# Side-chain edits in a minibinder for a HicB family antitoxin

The target was a HicB family antitoxin from a Bacillota toxin-antitoxin system.

Target sequence: MAQRINLSIDDELFKSLQKDATTNGCTVNVYLITILEKLYKQNPFDYQAALSTLETEAKNQAIGVDFTLVDLPSFHDISVAQAENANIRPSIVRARLGKMFNVRVREGKVGDVIRSTDSKGTLKFSSRSAVYRRESMNNE

Starting binder sequence: SEEEQLLSRIRAATHERLKQLGFGDDYTIDLTIWETDEGLDVYAYVKDSNGRIAELDIAIPEEKYDKVTVEDLTQ

A model of the two together, with the target as the first chain:
């Protein structure tokens, strides 16, 4: 069972955490979790290696075709393996990887992958998951 | 649909929280959502035209889908 805590953090500390989290391809919440795992766990999960695998698979998707993380071949197996290693639910691992992947896409670090939008420019979701696509190449 | 209504409530709650934090109307929201065993894990990355950033991270249990609250982690 995962536990939740709420923290009050002064503005200067938060800005520093946010900058470091972005540098590491994380949200602030996930970044704090990685720090705590390194301090207290004997075998912390290598989120960067997992992200590298998923980013490669995302860049191999068909150009212009919507996908979610569950469409990536390794997403399920990586999530289950980390869940077993860390004694946590796979859904928690999926959420962490999802947040980190989205930061990487937002920062332009996943090749030509972007968040998919509808015709009104609204960000798409499918089955409550963020939707991505590779940018179309020259459409003539 | 029920999914579109839930997404609309999440977006509305995010806008309301940003208003409470003193954001005007000139910002973008990068919203992501994942299903968990206990409900939804929601993350919003918000940036206004002045470069001010807010990050909102909250869990929404399934029993609260019709009444959504987003807690601010940027303070």
């Amino acid at each position: 069972m995962a536990q939740r805590i709420n923290l009050s953090i002064d503005d200067e500390l938060f800005k520093s955490l946010q900058k470091d989290a972005t540098t590491n391809g994380c949200t602030v919440n996930v970044y704090l979790i990685t720090i705590l795992e390194k301090l207290y766990k004997q075998n912390p999960f290598d989120y960067q290696a997992a992200l590298s695998t998923l980013e490669t698979e995302a860049k191999n998707q068909a150009i212009g075709v919507d996908f979610t993380l569950v469409d990536l071949p390794s997403f399920h197996d990586i999530s289950v393996a980390q869940a077993e290693n860390a004694n946590i639910r796979p859904s928690i691992v999926r959420a962490r990887l999802g947040k980190m992947f989205n930061v990487r896409v937002r920062e332009g670090k996943v090749g030509d992958v972007i968040r998919s939008t509808d015709s009104k420019g609204t960000l798409k979701f499918s089955s409550r998951s963020a939707v991505y696509r590779r940018e179309s190449m020259n459409n003539e | 649909s029920e999914e579109e209504q839930l997404l609309s409530r999440i977006r509305a709650a995010t806008h309301e929280r940003l208003k409470q934090l003193g954001f005007g109307d000139d910002y973008t929201i990068d919203l992501t959502i994942w299903e968990t065993d206990e409900g939804l894990d929601v993350y919003a990355y918000v940036k206004d035209s002045n470069g001010r950033i807010a990050e909102l991270d909250i869990a929404i249990p399934e029993e609260k889908y019709d009444k959504v609250t987003v807690e601010d982690l940027t303070q």

All structures and outcomes here were computed rather than measured, and real binding may differ.

## Step 1: Positions 11 and 30

Within the binder, changing R to M at position 11 and D to E at position 30 decreased predicted affinity. R11, in the first helix, had hydrogen-bonded to the backbone of target L123. D30, in the first strand, had hydrogen-bonded to target N102 and formed salt bridges with target R106 and R115.

The variant could not be placed reliably on the target. Methionine cannot donate arginine's hydrogen bond, and glutamate holds its charge farther out than aspartate, so either edit might have been responsible. The starting sequence remained the working design.

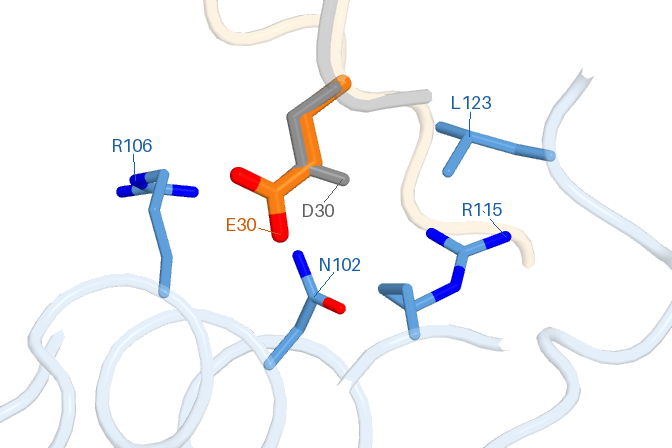
D to E at position 30, overlaid on the earlier pose, with the old side chain gray, the new one orange, and target N102, R106, R115 and L123 blue. Throughout, dashed lines are the polar contacts of just the one model drawn; the text follows the consensus of the predictions, so the two can differ.

## Step 2: Position 37

All told, the variant with D to T at position 37 was predicted to bind more weakly and was dropped. This loop aspartate had formed a salt bridge with target R89. The variant's placement was uncertain, but losing that charge pair was a plausible cause.

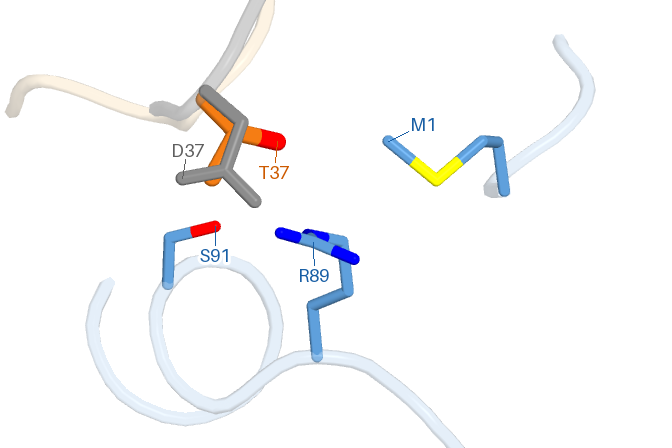
D to T at position 37, with target M1, R89 and S91.

## Step 3: Position 57

For D to V at position 57, the result was a loss of predicted binding. D57, in the binder's third strand, had paired with the positive charge of target K99, which valine cannot do. No dependable complex emerged to confirm that explanation, and aspartate stayed.

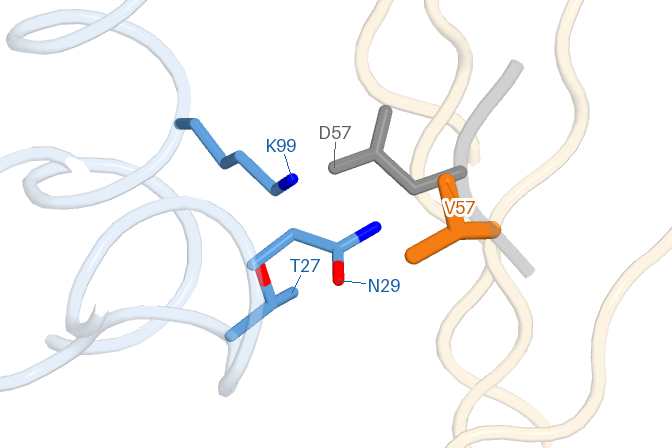
D to V at position 57, with target T27, N29 and K99.

## Step 4: Position 34

For W to F at position 34, the computed strength of binding shrank. The first-strand tryptophan had rested against A95, G98 and K99 on a target helix. Phenylalanine may have covered less of that surface while offering no polar interaction in return, though its contacts could not be established. The edit was discarded.

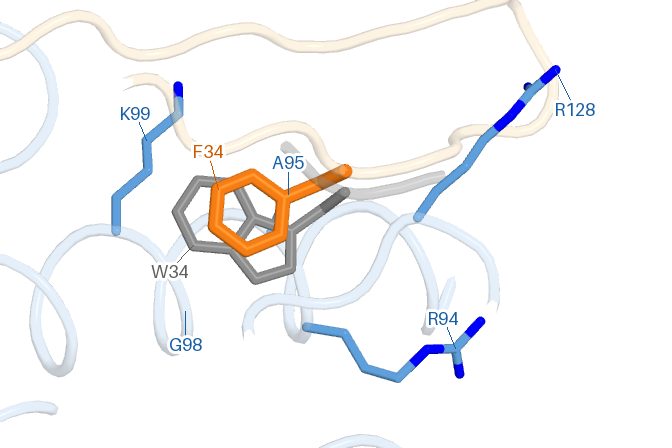
W to F at position 34, with target R94, A95, G98 and K99.

## Step 5: Position 43

With Y to Q at position 43, the modelled binder appeared to hold about as tightly. The second-strand tyrosine had touched target T27 and K99, whereas glutamine touched only T27. The aromatic ring therefore seemed dispensable, although the working design kept it.

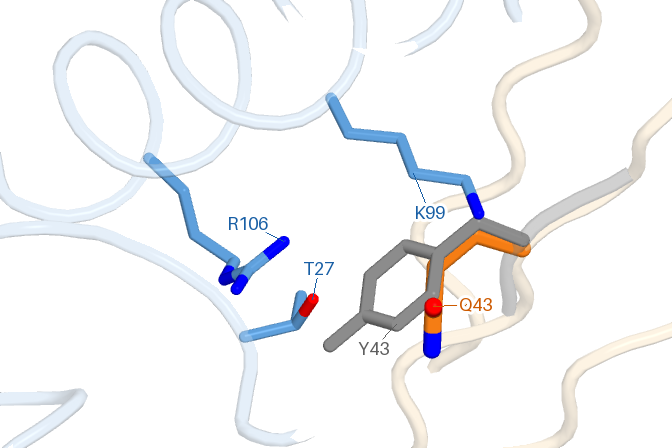
Y to Q at position 43, with target T27, K99 and R106.

## Step 6: Position 59

Changing A to I at position 59 greatly increased predicted affinity, and the variant became the working design. Both residues lay against target R4 from the third strand, but the larger isoleucine may have covered the arginine's hydrocarbon stem better. Elsewhere, binder T36 gained contact with target S91 and binder E38 lost contact with target M1, so a shift in seating may also have contributed.

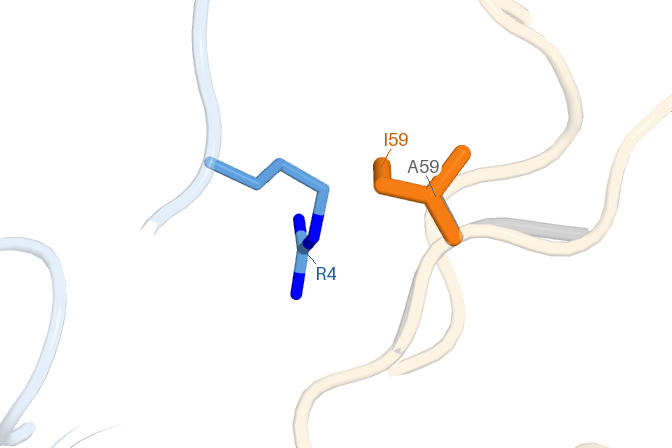
A to I at position 59, with target R4.

## Step 7: Position 43

Overall, the variant with Y to F at position 43 was predicted to bind far more weakly and was set aside. Phenylalanine kept the contacts with target T27 and K99 and added V103, while binder E55 gained contact with target T27 and a hydrogen bond to the backbone of target V28. However, binder D37 lost its hydrogen bonds to target S91.

Added contacts thus did not guarantee a better design. Since the edit removed only a hydroxyl, and glutamine had been tolerated, this position seemed to prefer a polar group.

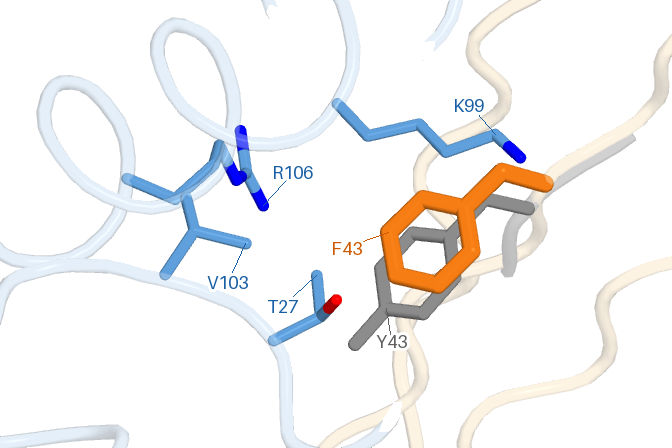
Y to F at position 43, with target T27, K99, V103 and R106.

## Step 8: Position 30

The result of D to V at position 30 was a large loss of predicted binding, with no trustworthy placement of the binder. Valine's side chain can neither hydrogen-bond to target N102 nor balance the charges of target R106 and R115. Made alone, this edit implicated binder D30 more directly than step 1 had, and aspartate was retained.

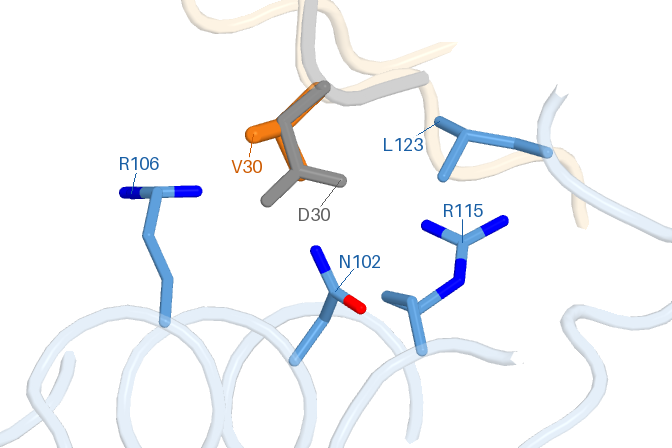
D to V at position 30, overlaid on the earlier pose, with target N102, R106 and R115.

## Step 9: Position 33

For I to M at position 33, the expected strength of binding grew, and the edit was carried forward. Both first-strand residues sat against target F125 and R128, while binder E3 lost a hydrogen bond to the backbone of target R128. The contacts did not explain the gain, though flexible, unbranched methionine may have fitted the same surface better.

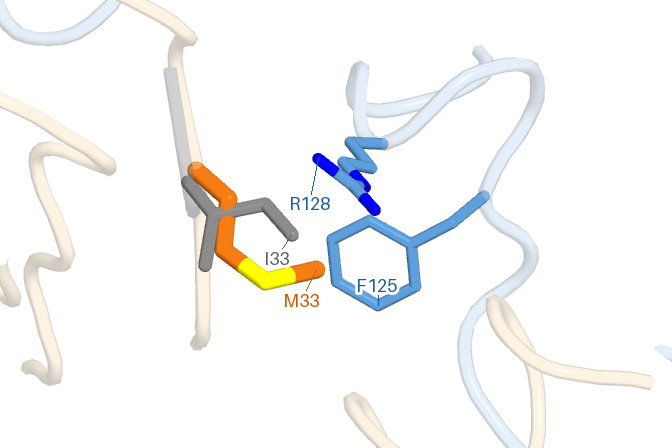
I to M at position 33, with target F125 and R128.

## Step 10: Position 1

With S to N at position 1, predicted binding appeared about as tight as before. Neither residue at this end of the binder made lasting contact with the target, and serine stayed.

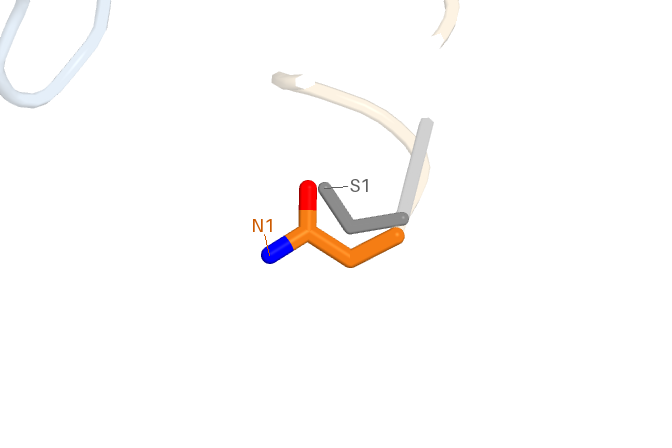
S to N at position 1, with no target residue near enough to draw.

## Step 11: Position 58

Changing I to F at position 58 left predicted affinity essentially unaltered, and the edit was not kept. Neither third-strand residue engaged the target steadily. Binder E55 gained a hydrogen bond to the backbone of target V28, without evident benefit.

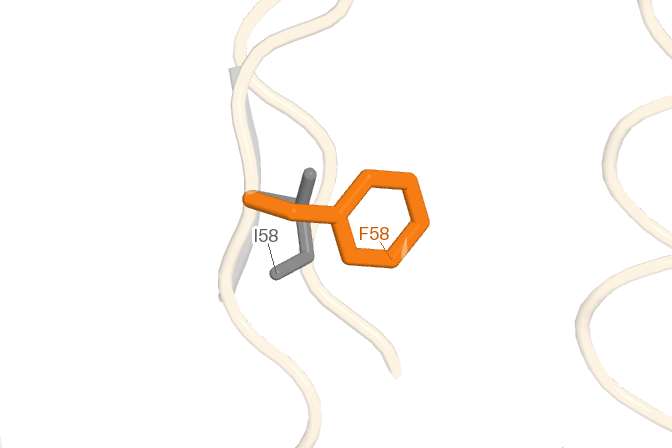
I to F at position 58, with no target residue within drawing range.

## Step 12: Positions 11 and 43

All told, the variant with R to Y at position 11 and Y to N at position 43 was predicted to bind more strongly, and both edits entered the working design. Binder Y11 only grazed target L123 and F125, giving up arginine's hydrogen bond to the L123 backbone. Binder N43 kept contact with target K99 but not T27, and binder E55 lost a hydrogen bond to target Q18.

These losses did not account for the improvement, and neither edit could be credited alone. Asparagine did fit the apparent preference for polarity at position 43.

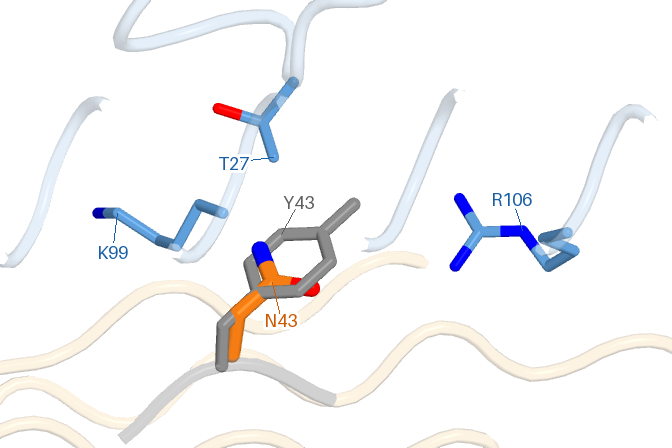
Y to N at position 43, with target T27, K99 and R106.

## Step 13: Position 65

For Y to D at position 65, the result was a large loss of computed binding, so tyrosine stayed. This loop residue had leaned against target R128, whereas aspartate found no steady partner. Binder L31 also lost contact with target F125, and target S91 lost its contact with binder T36 and its hydrogen bond with the backbone of binder D37. The ring may have helped seat the whole binder in a way that a short acid could not.

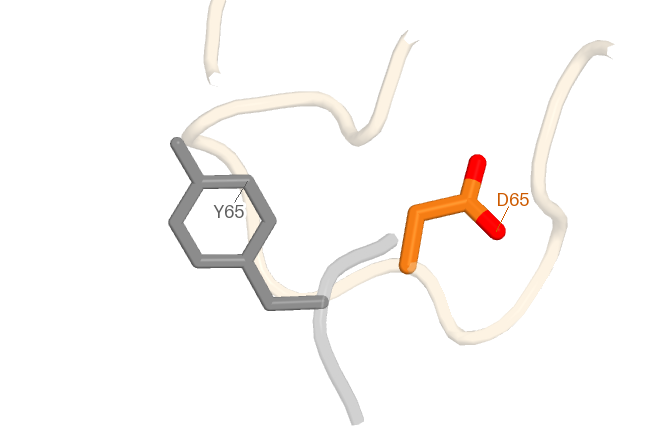
Y to D at position 65, with the old binder overlaid on the new pose and no target residue near enough to draw.

## Step 14: Positions 43 and 74

For N to D at position 43 together with T to L at position 74, predicted binding weakened, and neither edit was kept. Binder D43 still touched target K99 but formed no salt bridge, while loop position 74 had no stable target contact before or after. Another acid may have been unwelcome where binder D41 and D57 already paired with that lysine, but the two edits could not be separated.

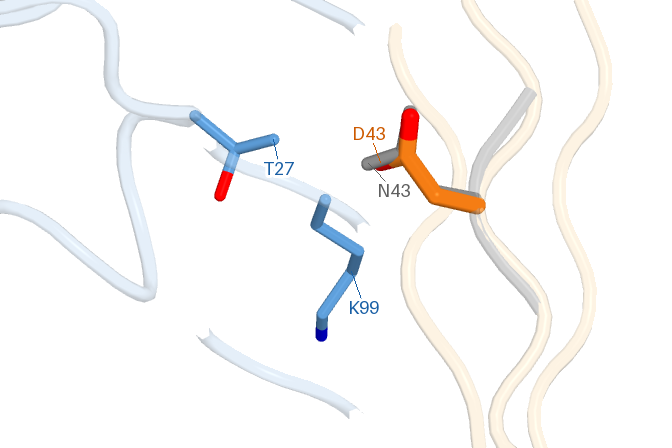
N to D at position 43, with target T27 and K99.

## Step 15: Positions 34 and 36

With W to Q at position 34 and T to D at position 36, the modelled binder appeared to hold less tightly, and both edits were dropped. By then, binder W34 covered target L69, F75, R94, A95 and G98, whereas glutamine reached only A95 and G98. Position 36, also in the first strand, still touched target S91, but the backbone of binder D37 lost its hydrogen bond to that serine. Binder L40 gained contact with target R128. Reduced coverage was a plausible cause, though either edit could have contributed.

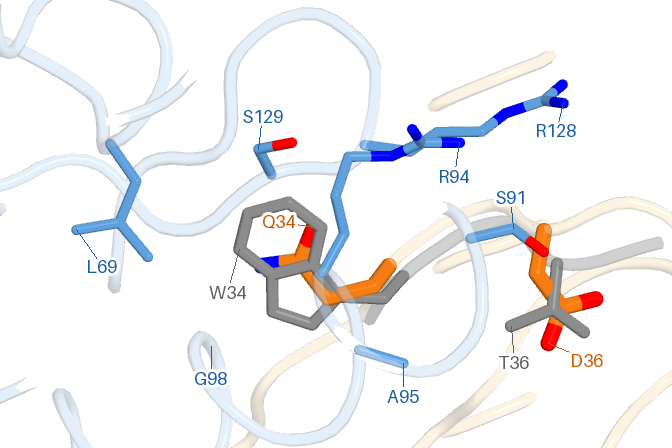
W to Q at position 34 and T to D at position 36, with target L69, S91, R94, A95 and G98.

## Step 16: Position 34

Changing W to D at position 34 did not appreciably alter predicted affinity, and tryptophan stayed. Aspartate gave up target L69, F75 and G98, kept R94 and A95, and formed a salt bridge with R94. That charge pair may have repaid the lost packing, an exchange unavailable to phenylalanine or glutamine.

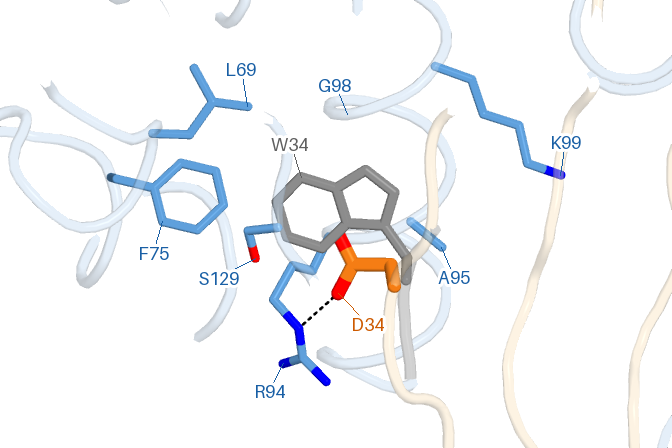
W to D at position 34, with target L69, F75, R94, A95 and G98.

## The resulting design

The best design was that of step 12, predicted to bind far better than the start in a confidently modelled complex. It carried R to Y at position 11, I to M at position 33, Y to N at position 43 and A to I at position 59.

Final binder sequence: SEEEQLLSRIYAATHERLKQLGFGDDYTIDLTMWETDEGLDVNAYVKDSNGRIAELDIIIPEEKYDKVTVEDLTQ

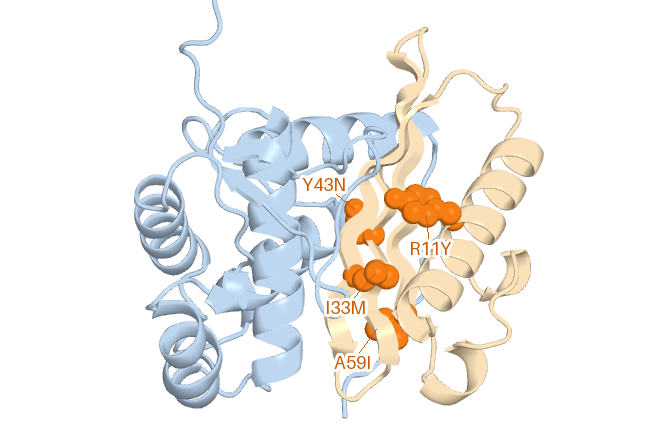
The whole final complex, with the target pale blue, the binder pale orange and side chains that differ from the start as orange spheres.

## What this target wants from a binder

The predictions favored well-placed acids against a positively charged site: binder D30 against target R106 and R115, D37 against target R89, and D57 against target K99. The neutral replacement tried at each weakened predicted binding, greatly so at position 30.

They also favored substantial packing side chains: methionine at 33 against target F125 and R128, tyrosine at 65 against target R128, and isoleucine at 59, although its contact with target R4 did not persist in the final model. Position 34 accepted either tryptophan's broad surface or an aspartate paired with target R94. Position 43 suited an uncharged side chain with a polar group, with asparagine's gain seen only alongside binder Y11.

The predictions argued against phenylalanine at 34 or 43, and against adding acids merely because the target is basic, especially at the cost of the ring at position 65.